# Nanobody mutations at the YhbY interface

The target was the ribosome assembly RNA-binding protein YhbY from Legionellales.

Target sequence: MNKEQLLQLKKNAHHLKPVILIGQKGLSDAVMNETDVALNAHECIKVKVSGCERDERPMIINTLCESLNATLIDTIGHIAVIYRKNDKKSR

Starting nanobody, numbered sequentially along its chain: QVQLQESGGGLVQPGGSLRLSCAASGSVSSINNMGWYRQPPGKQREWVATITRSGKTYYADSVKGRFAISRDNAKNTVYLQMNDLKPEDTAVYYCNALIGYSTSWGQGTQVTVSS

The predicted pose of the binder on its target:
Amino acid sequence: MNKEQLLQLKKNAHHLKPVILIGQKGLSDAVMNETDVALNAHECIKVKVSGCERDERPMIINTLCESLNATLIDTIGHIAVIYRKNDKKSR
Amino acid sequence: QVQLQESGGGLVQPGGSLRLSCAASGSVSSINNMGWYRQPPGKQREWVATITRSGKTYYADSVKGRFAISRDNAKNTVYLQMNDLKPEDTAVYYCNALIGYSTSWGQGTQVTVSS
């Protein structure tokens, strides 16, 4: 992904509402599946992680990205913006 | 900055057990989480288990009750005890370590469950 593409994704993400809300129970297969569905539908999504211990937020976001083959685009407070191109949607 | 070396893989019969180890070196004081992933033949890499710095553990549903992740902070080593192994557990197992949002990976160790 080049710098221009990344900047465009960040601009578009500014207007998004969090699609995935992760609370105190944290990471689970259910969260993983919900995030996969959201990435298929929207490609670029916001994930809000709240109510967790200090080192859990980066762990949760990293695990989502690594498991779902998604790219971390930006982090803003408790929100991560992640992206996965859906090749089946386009061409 | 952080180097990871897995060991303990091998060939085992269904129902058997293996213990994987992952030793970390380098800037190890910066690691906040370590975990295990696996890549079955012809499939995408999938998450298996994670342990936080405080010792909290998370598992994929497919391995709950059979696998146990643990950490020896004095040795900077994470272990994956794998019990009641099944053919579907056959994969290359990768260790990772997380510093902030940056990930370091090991080279992988092969686990094969076959009669």

All structures and binding changes were computed predictions, not measurements.

## CDR1 and CDR2 near the target's D55 and E56

The predicted consequence of N to Q at position 32 and Y to L at position 58 was weaker binding. In CDR1, Q32 lost the asparagine's contact with target D55. In CDR2, L58 still met target M59 but lacked the tyrosine's packing against target L27 and hydrogen bond to target E56.

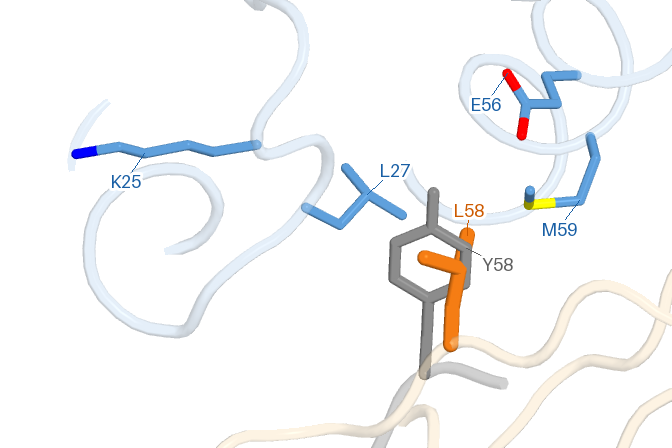
Y to L at position 58 (old side chain gray, new orange), with target L27, E56 and M59 in blue. Dashes in these pictures mark polar contacts in a single prediction; some don't hold up in repeat predictions, and the text doesn't count them.

What N to R at position 32 and N to H at position 33 did was sharply reduce predicted binding. Both asparagines had contacted target D55, with N33 hydrogen-bonding to its backbone. The mutant could not be placed reliably, so crowding by the larger side chains was only a possible cause.

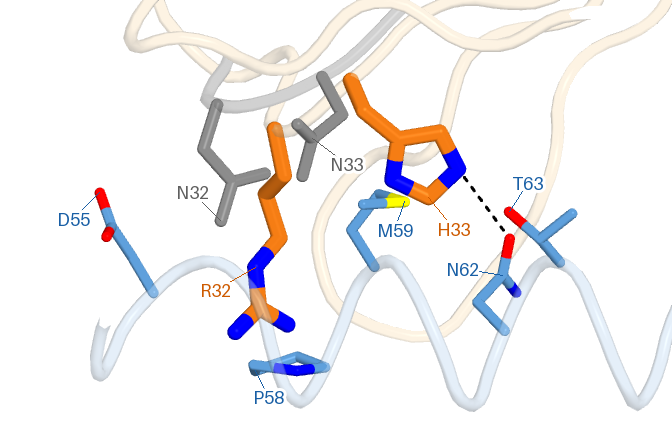
N to R at position 32 and N to H at position 33, near target D55 and M59.

T to E at position 50 with K to R at position 56 greatly weakened modelled binding and gave no dependable pose. Binder T50 had rested against target M59, and binder K56 had formed a salt bridge with target E56. A carboxylate probably suited the nonpolar methionine poorly.

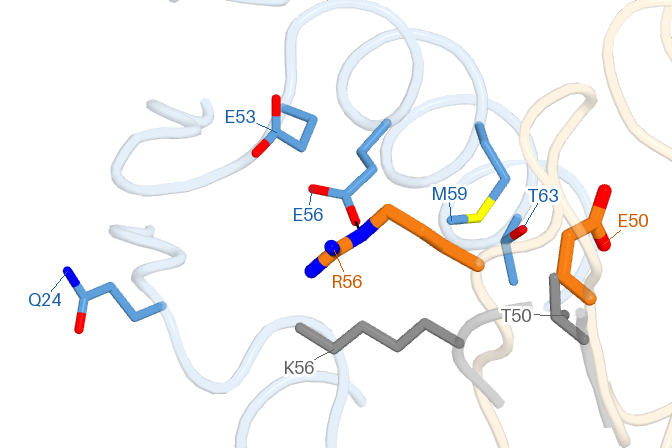
T to E at position 50 and K to R at position 56, near target E56 and M59.

## The loops around the target helix at P58 and N62

For S to R at position 54 and L to S at position 98, the computed consequence was stronger binding. Binder R54 lay against target E53, replacing a hydrogen bond. In CDR3, S98 only grazed target N62, whereas leucine had covered target P58, M59 and N62, but the backbone of binder G100 gained a hydrogen bond to that asparagine. Positive charge near an acidic patch may have helped. Both mutations were carried forward.

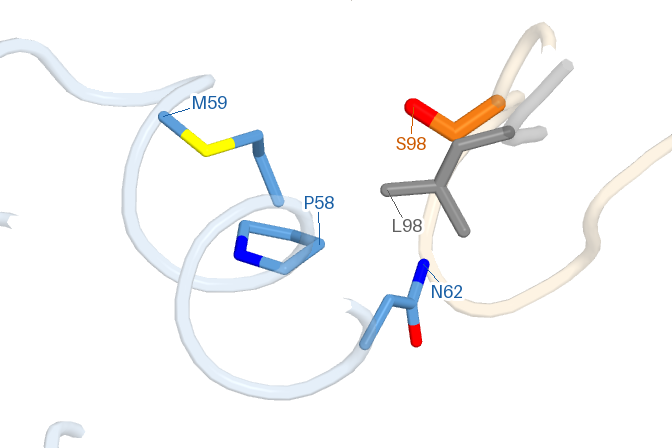
L to S at position 98, beside target P58, M59 and N62.

In essence, R to N at position 53 and Y to Q at position 101 cut predicted binding severely. Binder N53 exchanged a marginal contact with target D55 for packing against target M59. Binder Y101 had lain across target P58, I61, L72 and T75, while glutamine found no lasting contact, suggesting that this largely nonpolar patch preferred the ring.

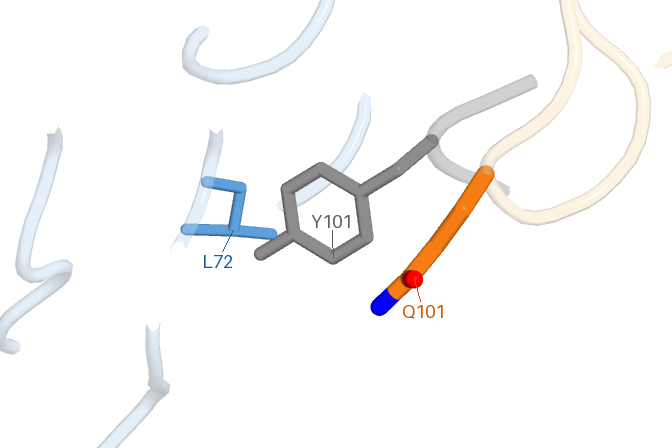
Y to Q at position 101 near target L72, with the old binder overlaid on the new pose.

What N to P at position 32 and Y to V at position 101 did to modelled binding was weaken it. Neither new residue held a steady contact, and binder N33 lost its hydrogen bond to target D55. Valine, though hydrophobic, was probably too short to replace tyrosine.

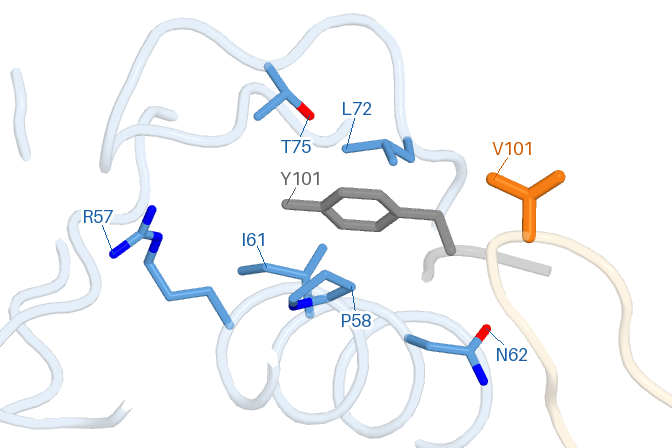
Y to V at position 101, with target P58, I61, L72 and T75.

## The target's Q24 loop and neighbouring helix face

The expected result of T to L at position 50 and K to R at position 56 was stronger binding. Binder L50 reached target T63 as well as M59. Binder R56 kept the lysine's salt bridge to target E56 and hydrogen bond to the target backbone at Q24, adding another at K25. Both mutations joined the best design so far. Arginine's presence here pointed to glutamate as the earlier liability, although the backgrounds differed.

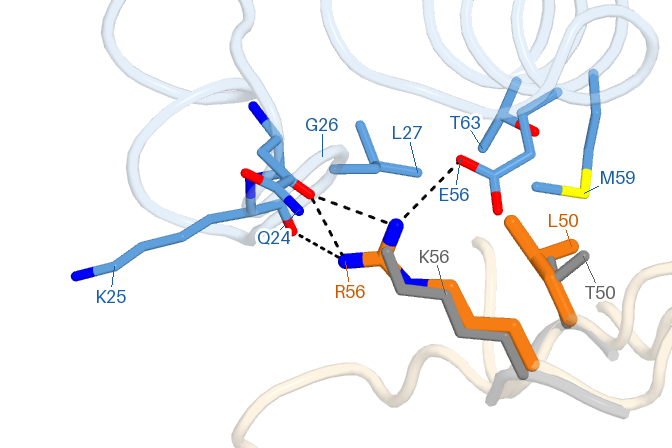
T to L at position 50 and K to R at position 56, with target Q24, K25, E56, M59 and T63.

What R to H at position 56 and Y to L at position 58 did was lower predicted binding steeply, leaving no reliable pose. Histidine, shorter and mostly neutral, probably could not reproduce arginine's bonds, and leucine had no hydroxyl to offer target E56.

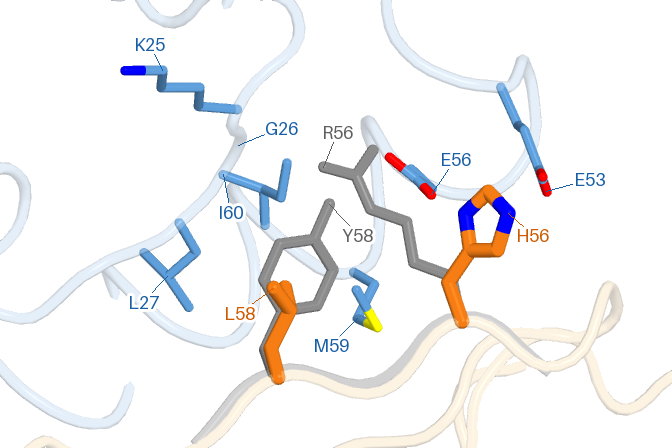
R to H at position 56 and Y to L at position 58, overlaid on the earlier pose near target L27 and E56.

R to H at position 54 with R to Y at position 56 left computed binding much weaker and the pose uncertain. The mutant removed two positive charges beside target E53 and E56, plausibly costing electrostatic attraction.

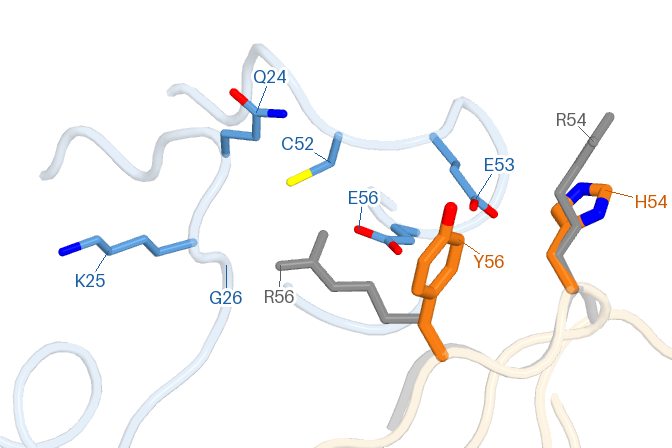
R to H at position 54 and R to Y at position 56, overlaid on the earlier pose near target E53 and E56.

The consequence of R to K at position 54 and Y to E at position 101 was far weaker predicted binding, without a trustworthy pose. Lysine preserved the charge near target E53, so the likelier cause was glutamate facing the nonpolar patch around target I61 and L72.

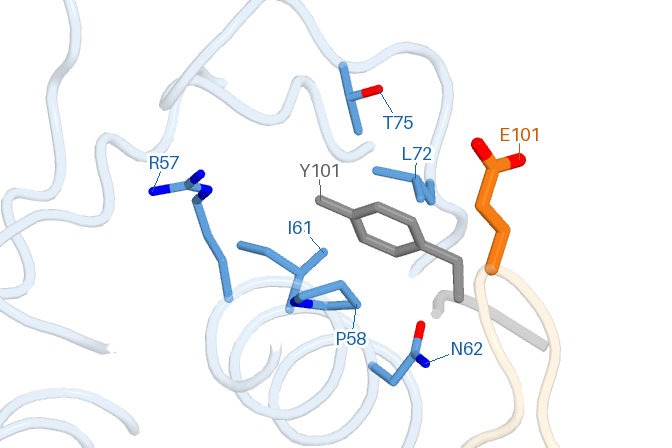
Y to E at position 101, with target P58, I61, L72 and T75.

Together, Y to A at position 58 and Y to T at position 101 drastically reduced modelled binding. No convincing pose emerged. Binder Y58 had spanned target G26, L27, E56 and M59, and small side chains presumably could not fill either tyrosine's site.

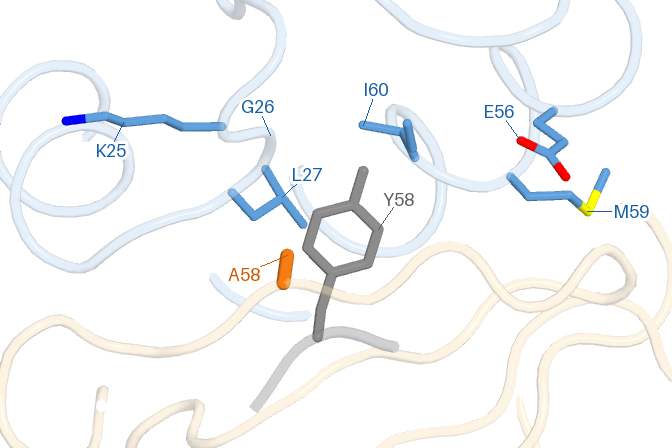
Y to A at position 58, with target G26, L27, E56 and M59.

What L to F at position 50 and R to Y at position 54 did to predicted binding was weaken it. Binder F50 still met target M59 and T63, and binder Y54 still met target E53, although binder T52 lost contact with target M59. These similar contacts did not clearly explain the decline.

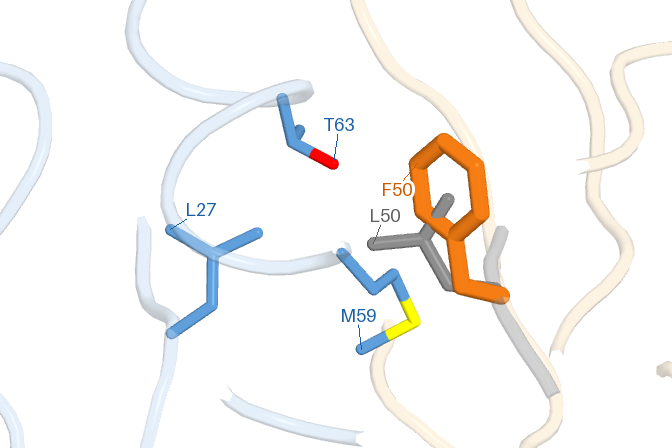
L to F at position 50, with target L27, M59 and T63.

## Along the target helix from D55 to E66

The computed result of N to G at position 33 and T to G at position 52 was stronger binding. Both glycines barely reached the target, giving up packing against its M59, and binder R56 lost its salt bridge. However, binder N32 took over N33's hydrogen bond to the target D55 backbone and met target P58, while binder R53 settled against target D55. Removing side chains may have let the loops fit better. Both mutations were retained.

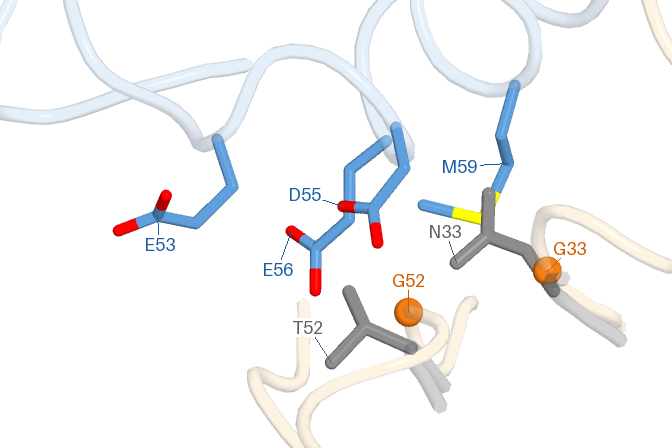
N to G at position 33 and T to G at position 52, with target D55, E56 and M59.

What G to Q at position 33 and G to M at position 100 did was reduce predicted binding. Binder Q33 added hydrogen bonds to target M59 and N62, and binder M100 kept glycine's backbone bond to the latter. But binder N32 lost target P58, and binder R53 lost its packing and salt bridge with target D55, which apparently outweighed the gains.

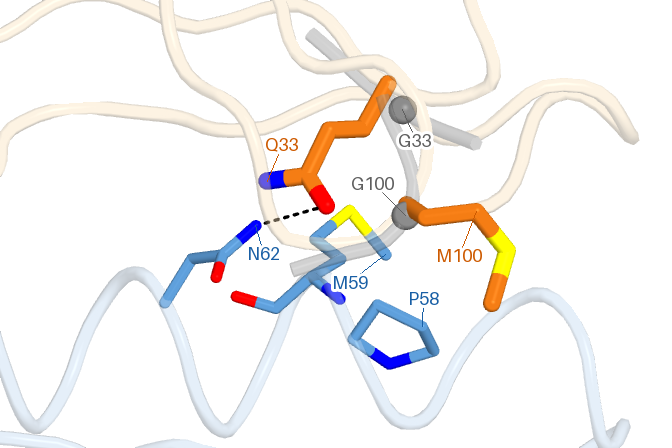
G to Q at position 33 and G to M at position 100, with target P58, M59 and N62.

Y to L at position 58 with Y to N at position 101 weakened modelled binding. Binder L58 only brushed target K25, L27 and I60, and binder N101 retained just target L72, again suggesting that both sites favored broad rings.

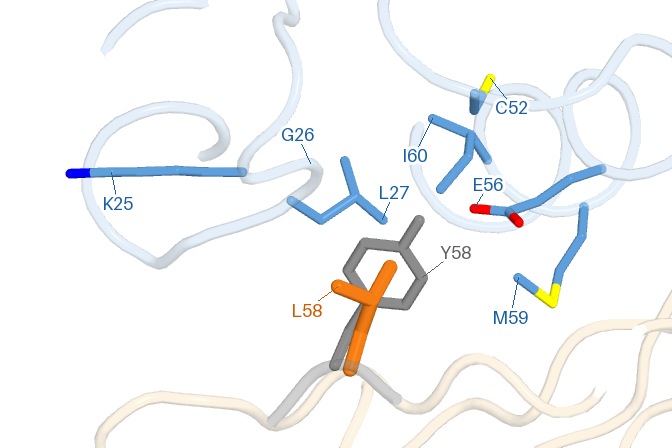
Y to L at position 58, with target K25, L27, M59 and I60.

The consequence of I to Y at position 51 and T to K at position 103 was essentially unchanged predicted binding. Binder Y51, like isoleucine, scarcely met target M59. Binder K103 kept contact with target N62 and added a salt bridge to target E66, perhaps offset by the cost of shedding water. Neither mutation was kept.

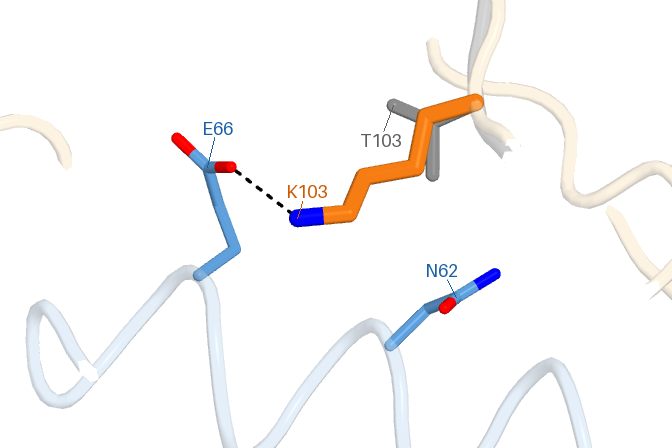
T to K at position 103, with target N62 and E66.

## The whole interface

The best design overall was predicted to bind far better than the start. It combined N to G at position 33, T to L at 50, T to G at 52, S to R at 54, K to R at 56 and L to S at 98.

Final sequence: QVQLQESGGGLVQPGGSLRLSCAASGSVSSINGMGWYRQPPGKQREWVALIGRRGRTYYADSVKGRFAISRDNAKNTVYLQMNDLKPEDTAVYYCNASIGYSTSWGQGTQVTVSS

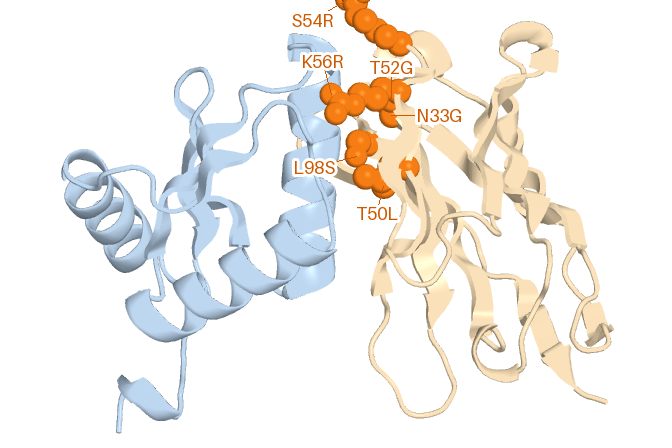
The final complex, with the target pale blue, the binder pale orange and mutated side chains as orange spheres.

Because mutations came in pairs, preferences at single positions remained inferences. The predictions favored tyrosine at binder position 58, against target L27, M59 and I60, and at 101, against target P58, I61, L72 and T75. They also favored a medium-sized hydrophobic residue at binder position 50, arginines at 53 and 54 near the target's acidic patch, and arginine at 56 for bonding to the target backbone. Small residues suited binder positions 33, 52 and 98, alongside a retained N32. Framework residues Y37, R45 and W105 met target E66, and binder W47 met target M32 and T63, but none was varied.

The predictions argued against replacing either interface tyrosine at 58 or 101, placing an acid or an aromatic ring at binder position 50, stripping positive charge from CDR2, or enlarging binder residues 32 and 33.